# Designing a minibinder against a xylanase

The target is xylanase from *Rhodothermus marinus*.

Target sequence: LVANINGGFESTPAGVVTDLAEGVEGWDLNVGSSVTNPPVFEVLETSDAPEGNKVLAVTVNGVGNNPFNIQATALPVNVRPGVTYTYTIRARAEQDGAVVSFTVGNQSFDEYGRLHHQQITTEWQPFTFEFTVSDQETVIRAPIHFGYAANVGNTIYIDGLAIVDLAALEHHHHHH

Starting binder sequence: MRRIYAIFVIKRVPQDDGTTAVYAGQRVEVQEDDDSEPVIVEDGEELIGDDPSEAAIRAAIEEMIAVVRALE

Modelled complex:
Amino acid sequence: LVANINGGFESTPAGVVTDLAEGVEGWDLNVGSSVTNPPVFEVLETSDAPEGNKVLAVTVNGVGNNPFNIQATALPVNVRPGVTYTYTIRARAEQDGAVVSFTVGNQSFDEYGRLHHQQITTEWQPFTFEFTVSDQETVIRAPIHFGYAANVGNTIYIDGLAIVDLAALEHHHHHH
Amino acid sequence: MRRIYAIFVIKRVPQDDGTTAVYAGQRVEVQEDDDSEPVIVEDGEELIGDDPSEAAIRAAIEEMIAVVRALE
Repeated sequence: LVANINGGFESTPAGVVTDLAEGVEGWDLNVGSSVTNPPVFEVLETSDAPEGNKVLAVTVNGVGNNPFNIQATALPVNVRPGVTYTYTIRARAEQDGAVVSFTVGNQSFDEYGRLHHQQITTEWQPFTFEFTVSDQETVIRAPIHFGYAANVGNTIYIDGLAIVDLAALEHHHHHH
Repeated sequence: MRRIYAIFVIKRVPQDDGTTAVYAGQRVEVQEDDDSEPVIVEDGEELIGDDPSEAAIRAAIEEMIAVVRALE
């Protein structure tokens, strides 16, 4: 099992995030220097949330040189070496046409998995993949990239990040 | 004295379908003067492609170099 990572934003006070590094527990929000019209990150309390009461909203006002120049990264994520995990998150956008990539890797740029260029619609949809960490890996990060030009003028909402040991998930579901 | 510190990484990851995914990662810091702390201004990785051409890899490297040059 993976430690609690504040994947639903429930432990974060609602409001516009002004402290990008520490304002959202378990997340590092980052805006690269090439982004000339910075995004707004906000934790929203809403009954529309697919999990709990809160979501993270990312309003993209401009982009930089790379999609990762606007990112929300769950960090640290403690893992057991060699284990296969399931990554699941929910996302929607205010307008159709948004694009997001969901990734997992370590601080040395070893990537263990990604869902690349995912189309985000106005309806909440799940995004999921499996990944296996190396036999020496104990801590990873889970960056989400918002810095695509297609997103300018749009707001993307995320909720419900869960990174769960696949074996534990299958065992739990055997009761049905 | 203003200093720029940069790390560029190219990673090759074999895929189950026999292709190789190639990623470009970068971390760039700027220290505005000897009295300030370095600040991270680029930190991330991006997929160049599966079995990308040598030209695509070279273009990704050139783009990373351009980022550093724009900070100078």

All structures and binding outcomes here are computed predictions, not measurements.

## Step 1: Tyr23His + Gly44Val

Q: The binder's Tyr23 hydrogen-bonds to target Glu111, while its Gly44 grazes target Phe68, Phe109 and Arg141. By your estimate, does Tyr23His + Gly44Val strengthen, weaken or preserve binding?

A: It weakens binding greatly, by this prediction, and no reliable bound structure emerges. Histidine may fall short of Glu111, or valine may crowd the interface. The starting design remains the baseline, the best so far, on which each step builds.

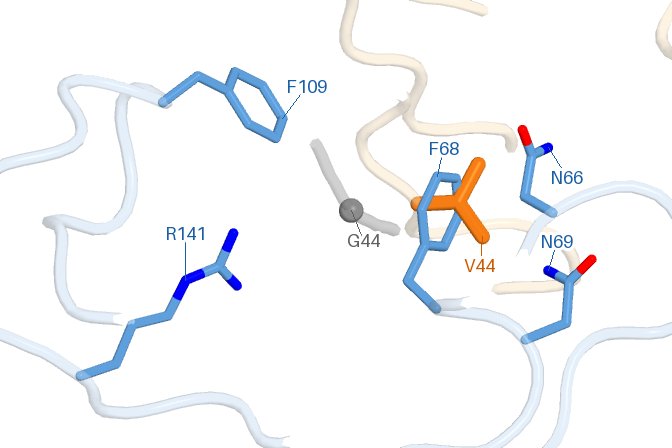
Gly44Val overlaid on the baseline pose near target Phe68, Phe109 and Arg141, with the old residue gray, the new one orange and target residues blue. Each close-up shows one of several predicted models, with close polar atoms joined by dashes; a bond that most other predictions lack is treated as absent in the text.

## Step 2: Lys11Arg + Glu46Tyr

Q: Binder Lys11 and Glu46 form salt bridges with target Asp110 and Arg114, respectively. Can Lys11Arg + Glu46Tyr out-bind the baseline?

A: No, it is predicted to fall far short, with no convincing placement on the target. Arginine preserves a charge whereas tyrosine removes one, so Glu46Tyr is a plausible but unproven cause.

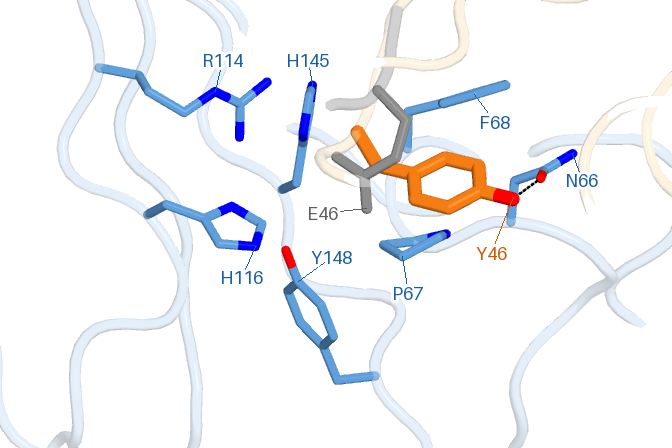
Glu46Tyr beside target Pro67, Arg114 and His116.

## Step 3: Asp43Glu + Glu45Pro

Q: On the binder's third strand, Asp43 and Glu45 both pair with target Arg141, and Asp43's backbone hydrogen-bonds to target Gln71. Asp43Glu + Glu45Pro: keep or toss?

A: Toss; predicted binding worsens sharply, and the pose is uncertain. Proline may distort the strand, or the longer acid at 43 may misalign its salt bridge.

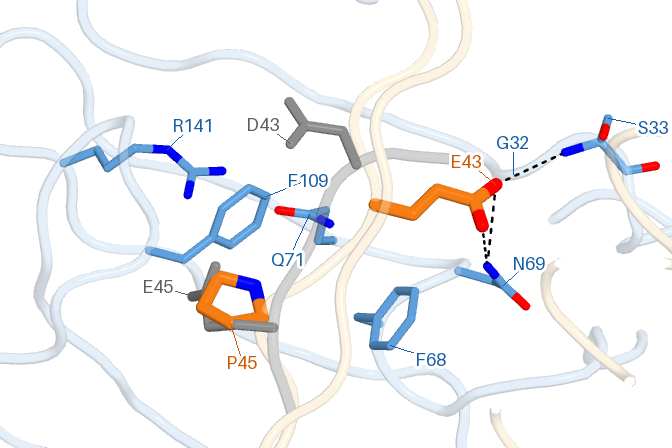
Asp43Glu + Glu45Pro near target Gln71, Phe109 and Arg141.

## Step 4: Val9Ile + Glu63Pro

Q: Val9, on the binder's first strand, rests against target Phe109, and Glu63, in its helix, brushes target Asn65. Would you expect Val9Ile + Glu63Pro to help engagement?

A: Yes, it is predicted to help greatly, and this becomes the baseline. Ile9 keeps the Phe109 contact, while Pro63 nestles against Asn65 and makes a backbone hydrogen bond to it. Binder Glu42 gains hydrogen bonds to target Ser33 and Ser34, although binder Gln26 eases away from target Phe68. A closer fit to these loops may explain the gain, but neither swap can be credited alone.

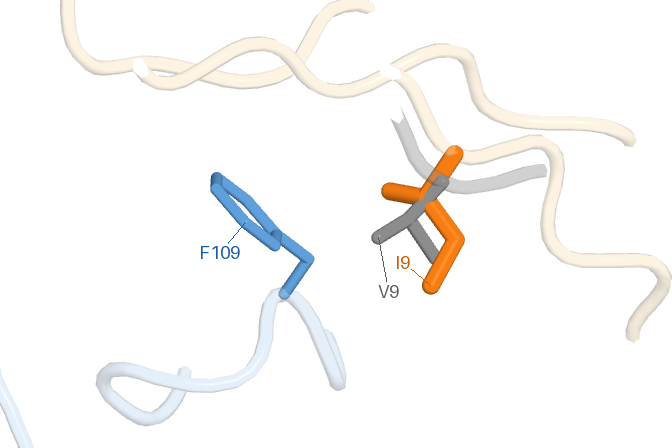
Val9Ile beside target Phe109.

## Step 5: Lys11Tyr + Glu45Tyr

Q: Binder Lys11 and Glu45 both touch target Phe109 and pair with target Asp110 and Arg141, respectively. What do you predict Lys11Tyr + Glu45Tyr does to complex formation?

A: Complex formation is predicted to be strongly disfavoured. Tyr11 hydrogen-bonds to the backbone of Phe109, and Tyr45 to target Thr103. Both salt bridges disappear, however, and the new bonds probably cannot repay that loss.

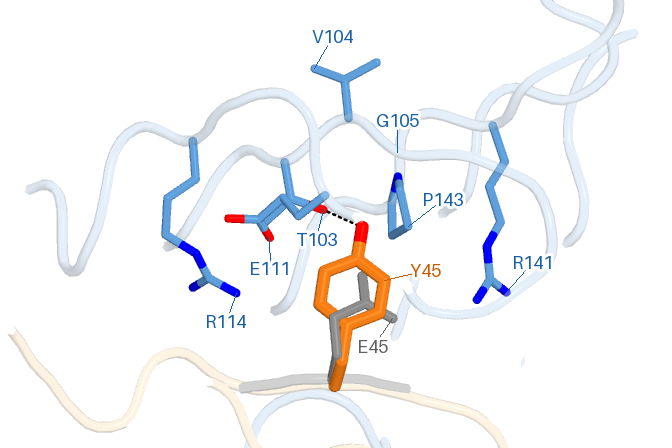
Glu45Tyr among target Thr103, Glu111 and Arg141.

## Step 6: Gln26Ile + Glu42Asn

Q: Binder Gln26 only skims the target, while binder Glu42 hydrogen-bonds to target Ser33, Ser34 and Asn69. Could you help me check whether Gln26Ile + Glu42Asn makes a better binder than the baseline?

A: No, it is a much poorer binder in the prediction, lacking a dependable pose. Shorter, neutral asparagine may be unable to sustain the glutamate's network.

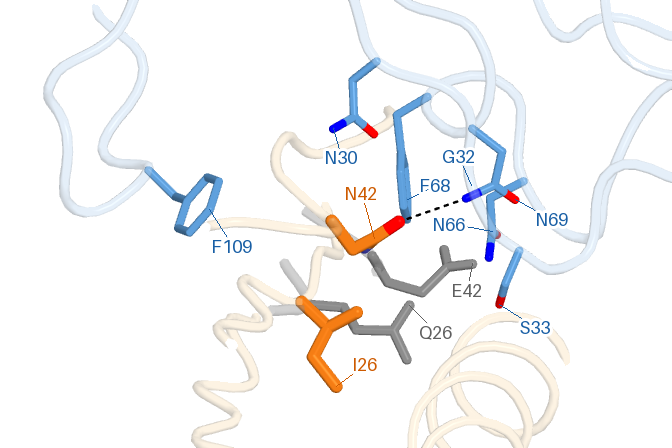
Gln26Ile + Glu42Asn near target Ser33, Phe68 and Asn69.

## Step 7: Lys11Arg + Leu47Pro

Q: Binder Lys11 pairs with target Asp110, and binder Leu47 lies against target Arg114 and His116. Does Lys11Arg + Leu47Pro strengthen, weaken or preserve binding?

A: It weakens binding, by the computed estimate. Pro47 keeps leucine's partners, but Arg11 trades the salt bridge for a hydrogen bond to the backbone of target Phe109. Binder Tyr23 also loses target Glu111, and binder Glu45 loses its bridge to target Arg141. Together these losses probably account for the decline.

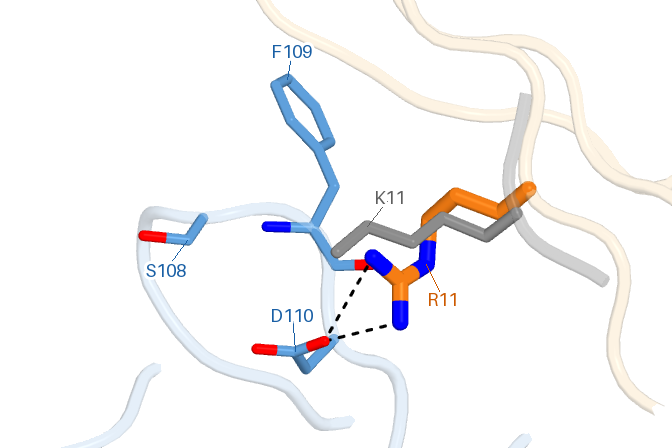
Lys11Arg beside target Ser108, Phe109 and Asp110.

## Step 8: Lys11Arg + Glu45Ala

Q: Binder Lys11 bridges to target Asp110, while binder Glu45 touches target Phe109, pairs with target Arg141 and sits near the target's negative Glu111. Can Lys11Arg + Glu45Ala out-bind the baseline?

A: No, it is predicted to fall short. Arg11 keeps its salt bridge this time, and Ala45 makes a backbone hydrogen bond to target Arg114. Alanine gives up both Phe109 and Arg141, though, which may outweigh the gains.

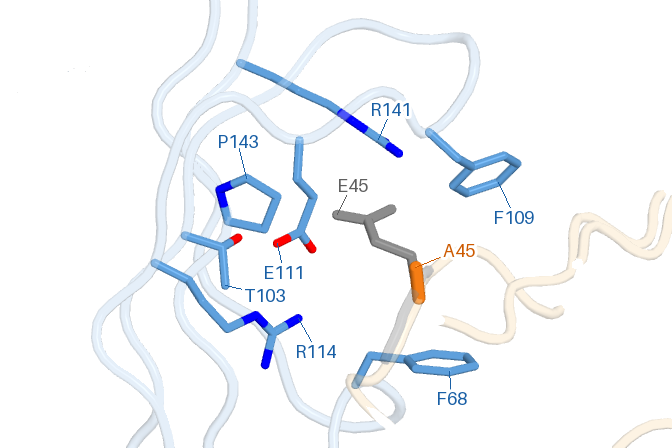
Glu45Ala among target Phe109, Glu111, Arg114 and Arg141.

## Step 9: Ile9Trp + Leu71Gln

Q: Binder Ile9 leans on target Phe109, and Leu71, in the binder's helix, scarcely reaches target Ser33. Ile9Trp + Leu71Gln: keep or toss?

A: Toss; modelled binding is far worse, with no trustworthy complex. Tryptophan may be too bulky beside Phe109, or glutamine may unsettle the helix's packing.

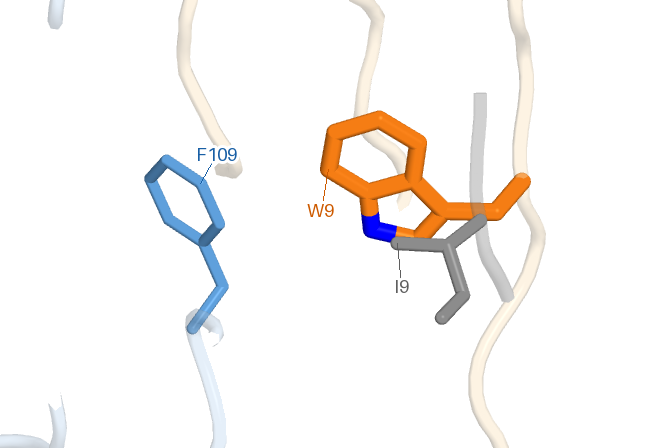
Ile9Trp beside target Phe109.

## Step 10: Gly25Tyr + Gly44Phe

Q: Binder Gly25 and Gly44, on the second and third strands, both lightly touch target Phe109. Would you expect Gly25Tyr + Gly44Phe to help engagement?

A: No, it is expected to hinder engagement severely, and no clear pose emerges. There may be no room for rings where the glycines sit.

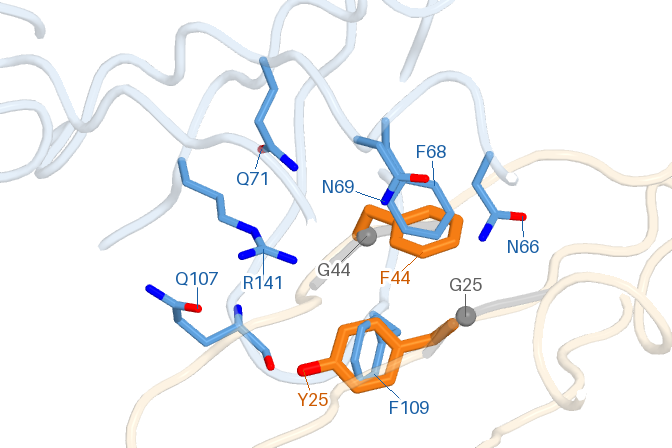
Gly25Tyr + Gly44Phe overlaid on the baseline pose near target Phe68 and Phe109.

## Step 11: Glu42Arg + Glu45Ala

Q: Binder Glu42 bonds to target Ser33, Ser34 and Asn69, and binder Glu45 pairs with target Arg141. What do you predict for complex formation with Glu42Arg + Glu45Ala?

A: It is predicted to be heavily disfavoured, leaving the binder's position unresolved. Arginine's side chain donates hydrogen bonds where glutamate's accepts them, so it probably disrupts the network at 42. Alanine may add to the cost.

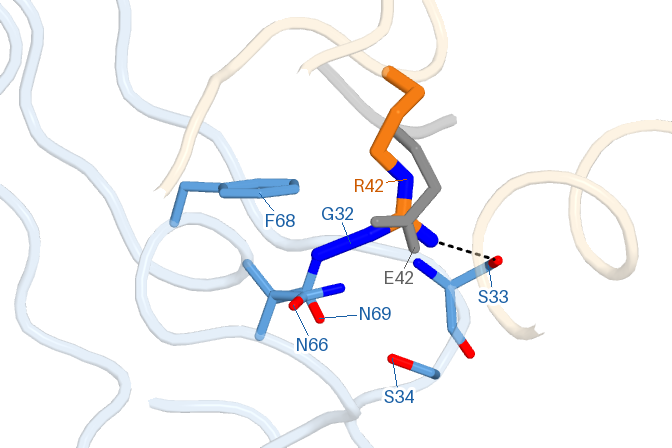
Glu42Arg near target Ser33, Ser34 and Asn69.

## Step 12: Gly44Lys + Glu45Tyr

Q: Binder Gly44 grazes target Phe68 and Phe109, and its neighbour Glu45 pairs with target Arg141. Please check this one: is the Gly44Lys + Glu45Tyr version better than the baseline?

A: No, it is predicted to bind far more poorly and cannot be placed reliably. Both swaps add bulk, and lysine may also repel Arg141.

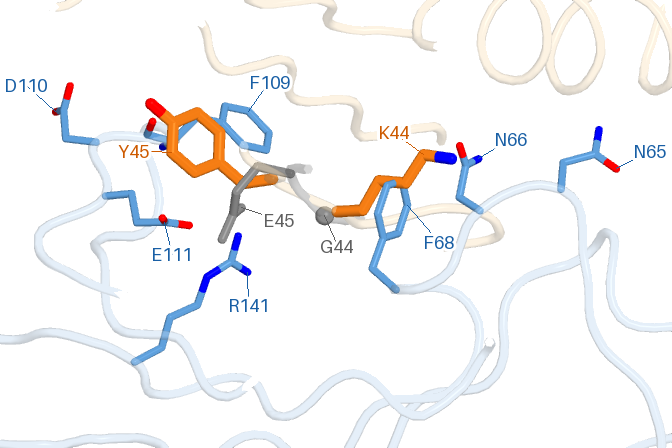
Gly44Lys + Glu45Tyr overlaid on the baseline pose near target Phe68, Phe109 and Arg141.

## Step 13: Arg27Pro + Glu42Ala

Q: Binder Arg27 touches target Phe109 and hydrogen-bonds to the backbone of target Gln107, while binder Glu42 holds the target's Ser33 loop. Does Arg27Pro + Glu42Ala strengthen, weaken or preserve binding?

A: It weakens binding greatly, as computed, with no credible pose. Neither new side chain can form hydrogen bonds, and proline may also disturb the second strand.

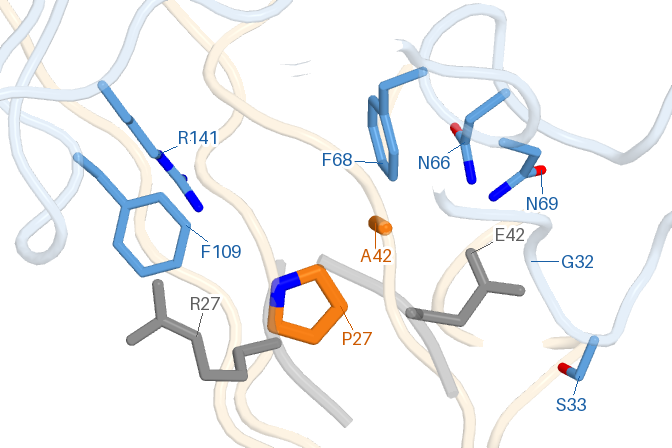
Arg27Pro + Glu42Ala overlaid on the baseline pose near target Ser33, Asn69 and Phe109.

## Step 14: Val41Phe + Leu71Met

Q: Binder Val41 bonds backbone to backbone with target Ser33, which binder Leu71 just brushes. Can Val41Phe + Leu71Met out-bind the baseline?

A: No, its predicted binding falls far short. Both new residues keep the old contacts, so these do not explain the drop.

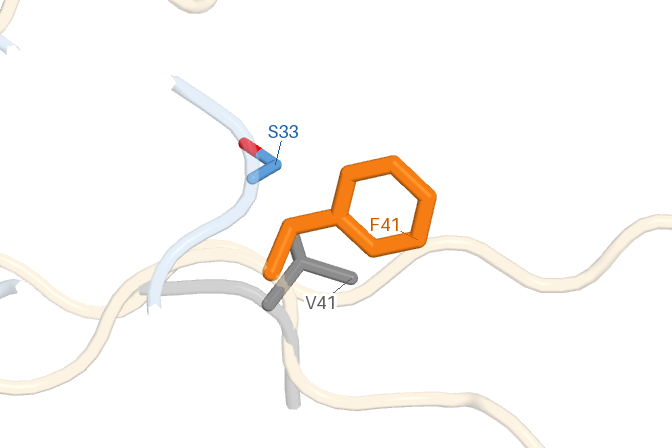
Val41Phe beside target Ser33.

## Step 15: Lys11Arg + Glu46Tyr

Q: Binder Lys11 pairs with target Asp110, while binder Glu46 touches target Pro67 and pairs with target Arg114. Lys11Arg + Glu46Tyr on the present baseline: keep or toss?

A: Toss; predicted binding is much worse, without a settled pose, as in step 2. Losing the bridge to Arg114 remains a plausible reason.

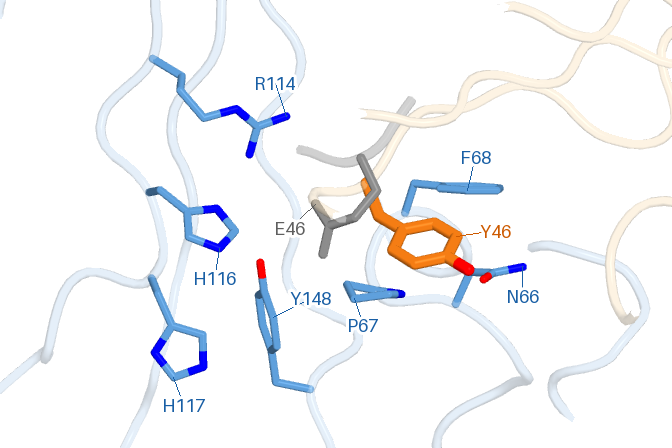
Glu46Tyr near target Pro67, Phe68 and Arg114.

## Step 16: Glu29Ser + Glu45Leu

Q: Binder Glu29 has no lasting target contact, while binder Glu45 touches target Phe109 and pairs with target Arg141 close to target Glu111. Would you expect Glu29Ser + Glu45Leu to help engagement?

A: Yes, it is predicted to help, and this becomes the baseline. Leu45 loses the salt bridge but stays against Phe109 and adds a backbone hydrogen bond to target Arg114. It may relieve repulsion from Glu111 while offering more packing than alanine and less bulk than tyrosine. Ser29 makes no steady contact but could contribute indirectly.

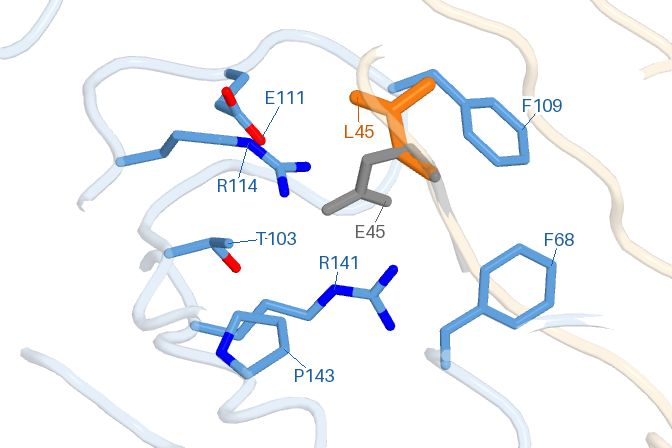
Glu45Leu among target Phe109, Glu111, Arg114 and Arg141.

## What this target wants

The best design carries Val9Ile + Glu29Ser + Glu45Leu + Glu63Pro. Its interface is confidently modelled, and it is predicted to bind far better than the start.

Final sequence: MRRIYAIFIIKRVPQDDGTTAVYAGQRVSVQEDDDSEPVIVEDGLELIGDDPSEAAIRAAIEPMIAVVRALE

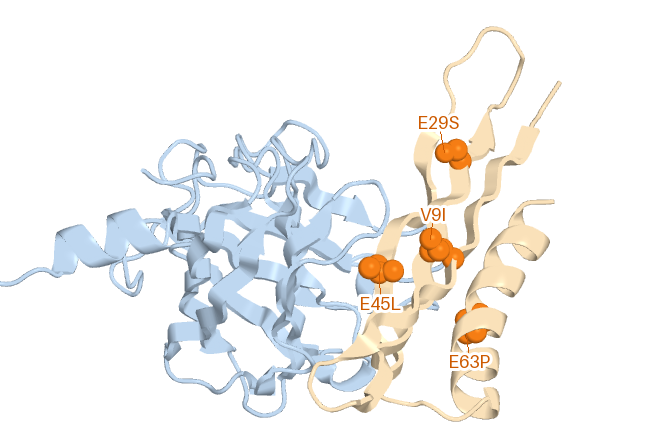
The final complex, with the target pale blue, the binder pale orange and the changed side chains as orange spheres.

Because every step pairs two swaps, single-position preferences are inferences. The predictions favour surrounding target Phe109 with medium-sized hydrophobic side chains at binder positions 9 and 45, alongside binder Lys11 and Arg27. In the binder's helix, Pro63, Met64 and Val67 add nonpolar cover for target Asn65, Asn66 and Phe68.

They also favour matched polar partners: binder Lys11 with target Asp110, binder Tyr23 with target Glu111, binder Asp43 with target Arg141, and binder Glu46 with target Arg114. Binder Glu42 ties together target Ser33, Ser34 and Asn69.

In the binder, the predictions argue against replacing Glu42 or Lys11, enlarging Gly44, putting proline in the contacting strands, or placing aromatic rings at positions 9, 25, 41, 45 and 46.